The target is an RNA-binding protein from Clostridia, possibly just one domain of it. The site combines its N-terminal loop, a central strand and loop, and the end of its C-terminal helix.

Target sequence: MEKRIMVGQIVKSKSGRDQGRYFLVSRISPEQKSVFLVDGDKRLLNNPKKKNLCHVQVTKMIAREIAEKIQKGVAPCDQEIKRYLKESKVD

Starting antibody Fv: VH: QVQLVQSGAEVKKPGASVKVSCKASGYTSTFSEINWVRQAPGQGLEWMGDILVELGLTQYDKKFQGRVTMTRDTSISTAYMELSRLRSDDTAVYYCARASERSLYGYKHIVWGQGTTVTVSS VL: DIQMTQSPSFLSASVGDRVTITCRASQGILKFLAWYQQKPEKAPKRLIYAASNLSSGVPSRFSGSGSGTEFTLTISSLQPEDFATYYCQQLFDLSETFGQGTKLEIK

Predicted complex (target, then binder):
């Protein structure tokens, strides 16, 4: 059974201090049960927050340009991640 | 532009499977989804699942987990929905819908197939 | 899962009336909402996307508004051809849930 989630997808946290906040998925664990979350502000690319998929709500939003960079092995910058979330009105 | 043509009506017995096809013609974008929606007689619309065409990634409503499989063959621009272990309450019209051109809060374009009637009777 | 509740379930109105149908989400969905019209034995037709954007070819008497958890579809002057069932759909998460529908009957 495949669950649709990909790098660059936007998720909403369902638990913890960051409940209700939105993040970009920067990496998916090899077993595909956990995701690494960044917001370009408190959770930077070099120190993402790891969460189980059951603790996030996956949205239909995908930051396509950022996802393409990561897929090609090109690091996006934290500032463009922060900007994407702000312009999508989910910061 | 894009048109969706679905396979014809089917009559099935309980316990069988049905596979409905949905063929797209015309221009396709690099990012699109095929959604499958059904409607039992006299009832509302029920979302069954979707497939991200480019990657073949699927998401199914939990009601259909374990009974539904959605696939696509990009070489012939066709998506498929297969529902197994059919019951009489699976009698419905099954629609495919293609959503494309993502905007901030939704898809700018959507096209529906004509619907496929599936009747499950003993 | 996000529950979508429409009200009313049935509505009877006269030609020329202003009609309002509401849709409530069980959690915030921003503006990820579409409205559909369905006539008997036909595929649904999308009227509104992104809560308020009118789809191509849809008469200007149709409008949508709202964000978060409450949304409305308004028909400013009801016409005989508006007899149909109306559905909202959230597109915020991967479940893409429909409301239960509102059947509009013309008096």
């Amino acid at each position: 059974m495949e669950k649709r989630i990909m790098v660059g997808q936007i998720v909403k946290s369902k638990s913890g201090r960051d409940q209700g906040r939105y993040f970009l998925v920067s990496r998916i664990s090899p077993e595909q049960k956990s995701v690494f979350l960044v917001d370009g502000d408190k959770r930077l690319l070099n120190n993402p927050k790891k969460k189980n998929l059951c603790h996030v709500q996956v949205t239909k939003m995908i930051a396509r340009e950022i996802a393409e960079k990561i897929q090609k092995g090109v690091a996006p910058c934290d500032q463009e991640i922060k900007r994407y979330l702000k312009e999508s009105k989910v910061d | 532009q894009v048109q969706l043509v679905q396979s014809g009506a089917e009559v099935k017995k309980p316990g069988a499977s049905v596979k409905v096809s949905c063929k797209a013609s015309g221009y396709t974008s690099t990012f699109s989804e095929i959604n499958w929606v059904r409607q039992a007689p006299g009832q509302g619309l029920e979302w069954m699942g979707d497939i991200l065409v480019e990657l073949g990634l699927t998401q199914y409503d939990k009601k259909f987990q374990g009974r539904v499989t959605m696939t696509r063959d990009t070489s012939i621009s066709t998506a498929y929905m297969e529902l197994s272990r059919l019951r009489s309450d699976d009698t419905a019209v099954y629609y495919c819908a293609r959503a494309s051109e993502r905007s901030l809060y939704g898809y700018k374009h959507i096209v529906w197939g004509q619907g496929t009637t599936v009747t499950v009777s003993s | 899962d996000i529950q979508m509740t429409q009200s009313p379930s049935f509505l009877s109105a006269s030609v020329g009336d202003r009609v309002t149908i509401t849709c409530r989400a069980s959690q915030g969905i921003l503006k990820f909402l579409a409205w559909y019209q369905q006539k008997p034995e036909k595929a649904p037709k999308r009227l509104i996307y992104a809560a308020s954007n009118l789809s191509s070819g849809v008469p200007s008497r149709f409008s949508g508004s709202g964000s978060g958890t409450e949304f409305t579809l308004t028909i400013s002057s009801l016409q005989p051809e508006d007899f149909a069932t109306y559905y909202c759909q959230q597109l915020f998460d991967l479940s893409e849930t429909f409301g239960q529908g509102t059947k509009l009957e013309i008096k």

Every structure and effect on binding here is a model's prediction, presumably a reasonable guess, but not a measurement. Numbering runs sequentially along each chain, and antibody residues are marked heavy or light.

In the starting design, our first lead, heavy Glu33 and Asp50 each form salt bridges with target Arg4 and Lys60. Heavy CDR-H2 leucines rest against target Arg4 and Met6, while light CDR-L3 lies along target residues 57 to 60.

What happens when heavy E33G, heavy Y105F and light D93T are combined? They are predicted to diminish binding greatly, leaving no reliable pose. Heavy Tyr105 and light Asp93 only graze the target, so removing the carboxylate of heavy Glu33 is the likeliest cause, though it is not isolated.

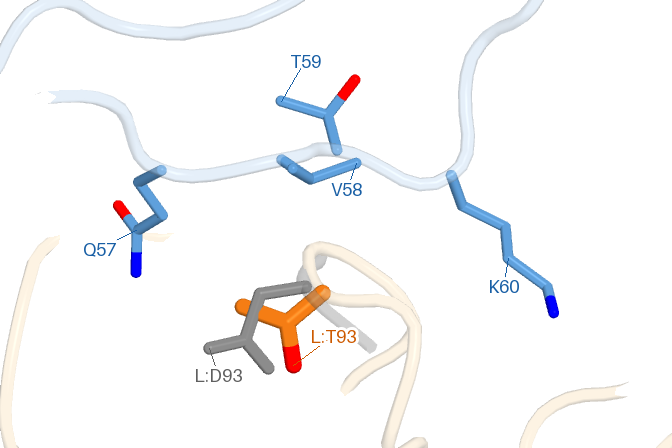
Light D93T is shown with the old side chain gray, the new one orange, and target Gln57, Val58, Thr59 and Lys60 blue. Only one of the repeated predictions is pictured each time, with dashes for its possible hydrogen bonds; the text follows the consensus of the predictions, so the two can differ.

How does light Q27T fare? This mutation is predicted to diminish binding. Glutamine hydrogen-bonds to target Gln57, which the shorter threonine hardly reaches. Heavy Leu52 also loses its contact with target Arg4.

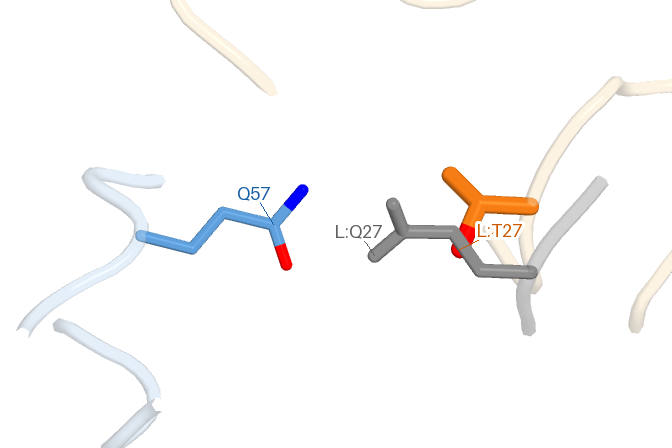
Light Q27T is shown beside target Gln57.

What does heavy L52A do? It is predicted to diminish binding sharply. Leucine lies against target Arg4, and with alanine the antibody cannot be placed confidently. A lone methyl group is probably too small to support the long arginine side chain.

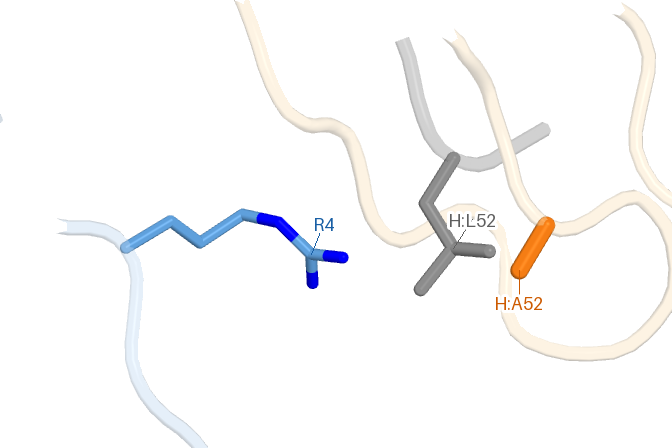
Heavy L52A appears with target Arg4.

What about heavy E33W, Q59E and R102Y together? Binding is predicted to diminish greatly, and no dependable complex emerges. The variant replaces salt-bridging heavy Glu33 as well as heavy Arg102, which rests on target Lys60 and hydrogen-bonds to its backbone. Either loss could matter, while heavy Gln59 makes only glancing contact.

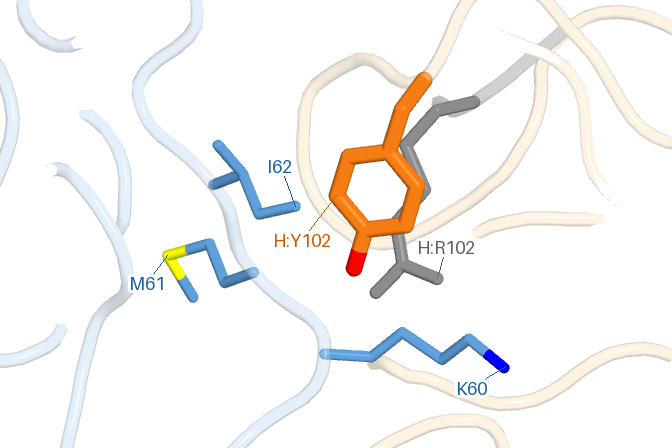
Heavy R102Y is drawn with target Lys60, Met61 and Ile62.

How does heavy L52V compare with the current lead? Predicted binding is about unchanged, so the lead stays. Valine still meets target Arg4, although light Leu94 loses its packing against target Lys60. Set beside the alanine result, this suggests that a branched hydrophobic side chain supplies enough bulk.

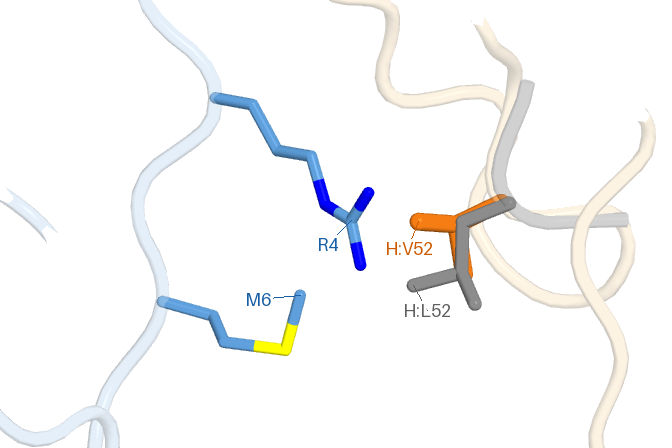
Heavy L52V sits near target Arg4 and Met6.

What follows from heavy G56A, heavy L104N and light D93Q? The trio is predicted to diminish binding severely, with no trustworthy pose. Polar asparagine replaces a leucine lying against target Ser88. Heavy Gly56 has no steady contact, but alanine might strain its loop, so the cause remains open.

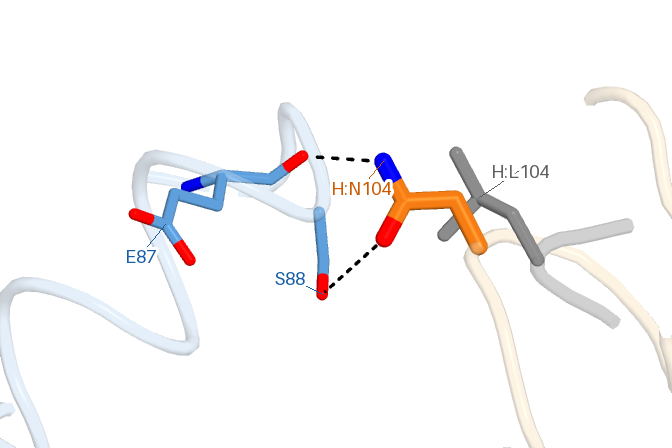
Heavy L104N is shown with target Glu87 and Ser88.

And heavy L52S and L55M with light L94Y? This variant is predicted to diminish binding greatly and cannot be placed reliably. The three leucines cover target Arg4, Met6, Val58 and Lys60. Small serine may repeat the alanine problem at heavy position 52, but the other mutations could contribute.

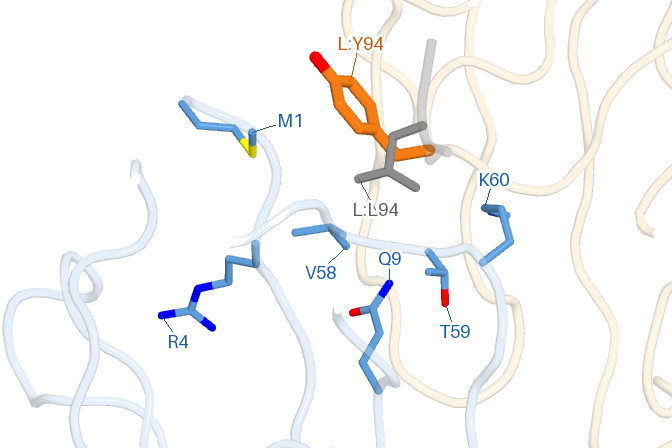
Light L94Y appears among target residues including Arg4, Val58 and Lys60.

What is the effect of light L91T? It is predicted to boost binding, and the variant becomes the current lead. Both side chains merely brush target Lys60, but light Glu96 now packs against that lysine, adding to its salt bridge. The smaller threonine may give its neighbour room to settle.

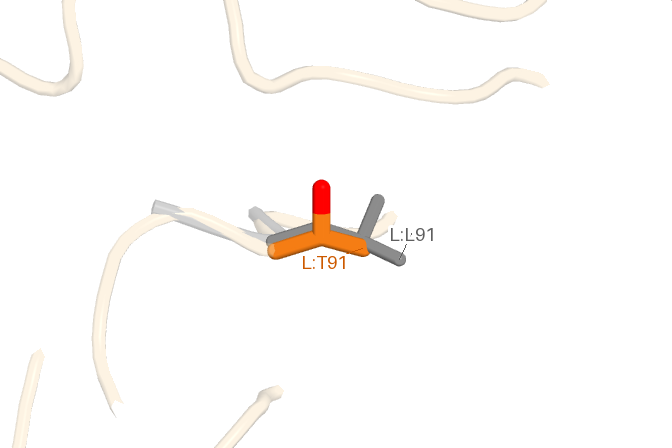
Light L91T is shown with no target residue near enough to draw.

What comes of light F32N? Predicted binding gets a boost, and the mutation is carried forward. Phenylalanine rests on target Met61, whereas asparagine only grazes it, and heavy Tyr105 and light Leu30 now meet the methionine. Removing the ring may let these neighbours fit around it better.

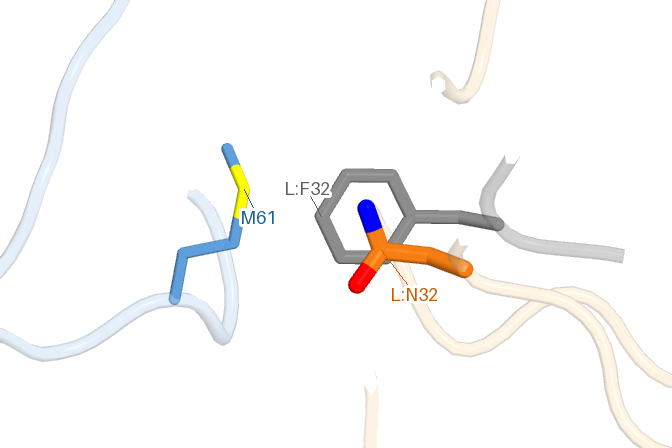
Light F32N is drawn beside target Met61.

Does heavy Y105F alone make a difference? It leaves predicted binding about the same and is not kept. The ring stays against target Met61, but the hydrogen bond to the target Ser88 backbone disappears. That bond may be dispensable, or offset by new packing against target Met6 and Arg4.

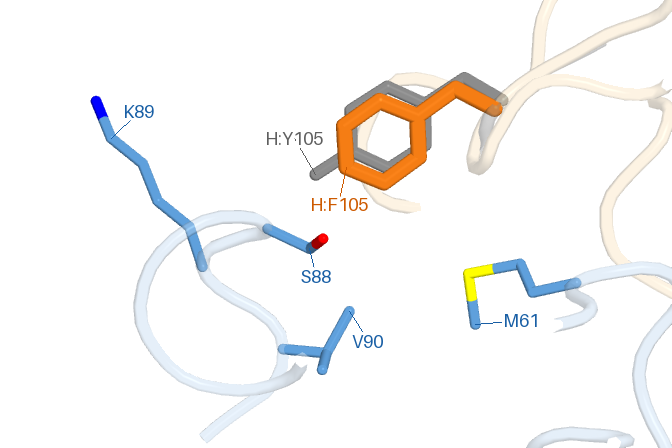
Heavy Y105F appears with target Met61, Ser88, Lys89 and Val90.

How do heavy L104R, heavy Y105G and light E96S work together? Binding is expected to hold steady, and the current lead remains. Arginine keeps the contact with target Ser88, reaches target Tyr84 and forms a salt bridge with target Glu87. However, glycine gives up the tyrosine's contacts, and serine loses the salt bridge to target Lys60. Gains and losses plausibly cancel.

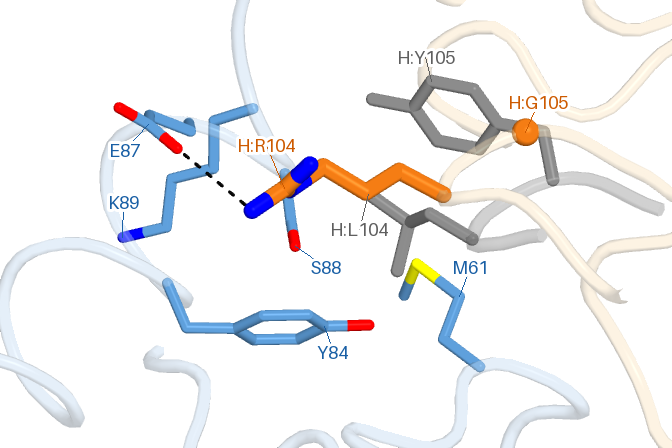
Heavy L104R and Y105G are shown with target Met61, Tyr84, Glu87, Ser88 and Lys89.

What if heavy L104I is joined by light T91Q and E96S? The combination is predicted to boost binding and becomes the current lead. Isoleucine preserves the contact with target Ser88, and glutamine, like threonine, only skims target Lys60. Serine hydrogen-bonds to that lysine in place of the salt bridge, while light Leu94 stops packing against it. These contacts do not clearly explain the gain, and no single mutation can take the credit.

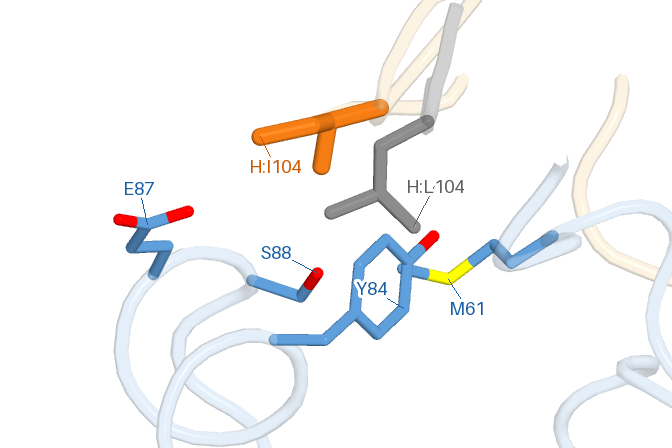
Heavy L104I is drawn with target Met61, Tyr84, Glu87 and Ser88.

Where do heavy E33N, heavy Y105S and light L94K take the design? They are predicted to diminish binding substantially. Neutral asparagine loses the salt bridges, and serine scarcely reaches target Met61. Lysine trades packing against target Arg4 and Val58 for a backbone hydrogen bond with target Lys60, bringing positive charge to an already basic patch. Each change could be costly.

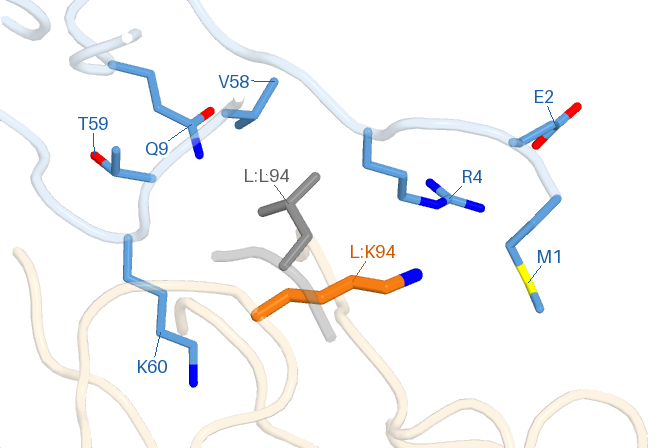
Light L94K appears among target residues including Arg4, Val58 and Lys60.

Does heavy T30N matter? Predicted binding hardly moves, so threonine stays. Both small polar residues only graze target Glu68, suggesting a peripheral position.

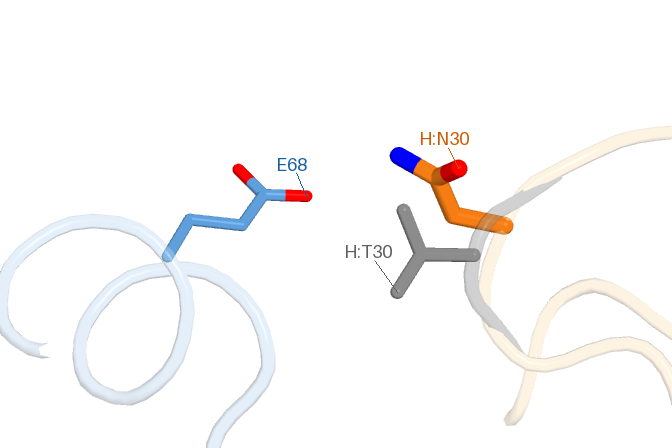
Heavy T30N is shown near target Glu68.

What results from heavy E33Y, L57Y and Y107L? Together they are predicted to diminish binding greatly. Heavy Tyr57 still meets target Arg4, but heavy Tyr33 cannot form salt bridges and heavy Leu107 has no steady contact. Heavy Arg102 also lets go of target Lys60, and heavy Tyr105 of target Met61. The lost charge and added bulk may disturb the surrounding interface.

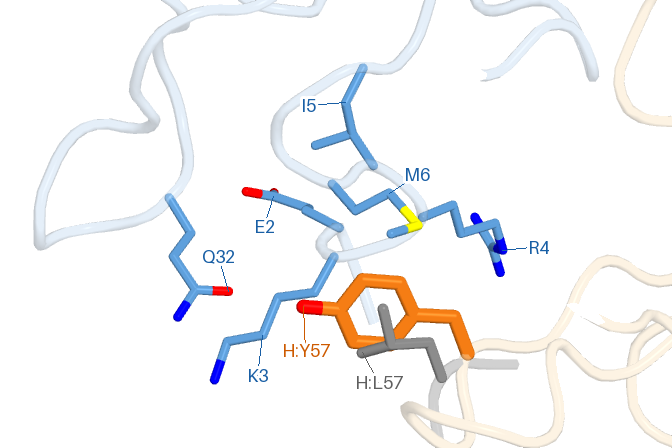
Heavy L57Y is drawn with target Glu2 through Met6 and Gln32.

What changes with heavy T58R? Modelled binding stays level, and the mutation is not adopted. Threonine's backbone hydrogen-bonds to that of target Arg4, whereas arginine only brushes target Lys3 and Arg4. The contacts do not reveal why this loss is tolerated.

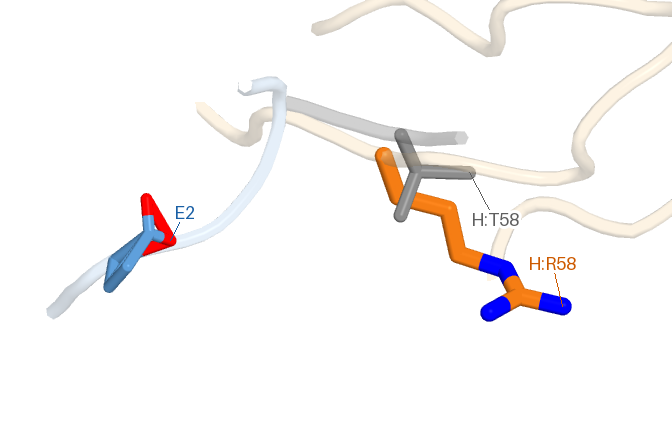
Heavy T58R appears beside target Glu2.

How does the current lead respond to light F92D? Binding is predicted to diminish steeply, with no reliable placement. Phenylalanine nestles against target Tyr22, Thr59 and Met61, while its backbone pairs with that of target Lys60. Short, charged aspartate probably cannot cover this largely nonpolar surface.

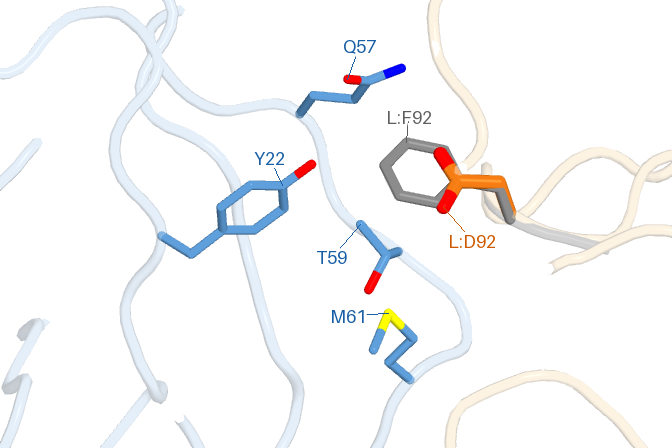
Light F92D is laid onto the earlier design's pose, with target Tyr22, Gln57, Thr59 and Met61.

The best design overall carries heavy L104I and light F32N, L91Q (by way of threonine) and E96S. These mutations are predicted to boost binding greatly over the start, and the interface is modelled with confidence.

Final sequence: VH: QVQLVQSGAEVKKPGASVKVSCKASGYTSTFSEINWVRQAPGQGLEWMGDILVELGLTQYDKKFQGRVTMTRDTSISTAYMELSRLRSDDTAVYYCARASERSIYGYKHIVWGQGTTVTVSS VL: DIQMTQSPSFLSASVGDRVTITCRASQGILKNLAWYQQKPEKAPKRLIYAASNLSSGVPSRFSGSGSGTEFTLTISSLQPEDFATYYCQQQFDLSSTFGQGTKLEIK

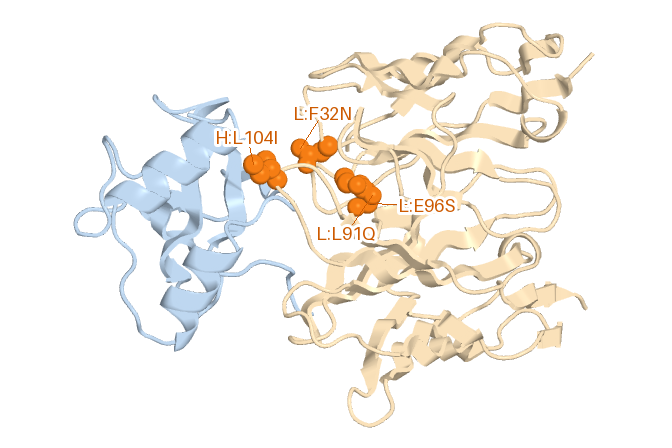
The whole final complex shows the target in pale blue, the antibody in pale orange and the changed side chains as orange spheres.

The predictions favor acidic side chains at heavy positions 33 and 50, facing target Arg4 and Lys60. Every variant replacing heavy Glu33 fares much worse, though always alongside other mutations, and heavy Asp50 is never varied. Around target Arg4, they favor aliphatic support: leucine or valine at heavy 52, with leucines retained at heavy 57 and light 94. Heavy Arg102 and light Ser96 supply hydrogen bonds to target Lys60.

Near target Met61, the favored arrangement is phenylalanine at light 92, an aromatic ring at heavy 105, and asparagine rather than phenylalanine at light 32. Glutamine at light 27 reaches target Gln57, and isoleucine at heavy 104 covers target Ser88. The predictions argue against removing the acid at heavy 33, shrinking heavy 52 to alanine, shortening light 27 to threonine, or exchanging the ring at light 92 for a small acid.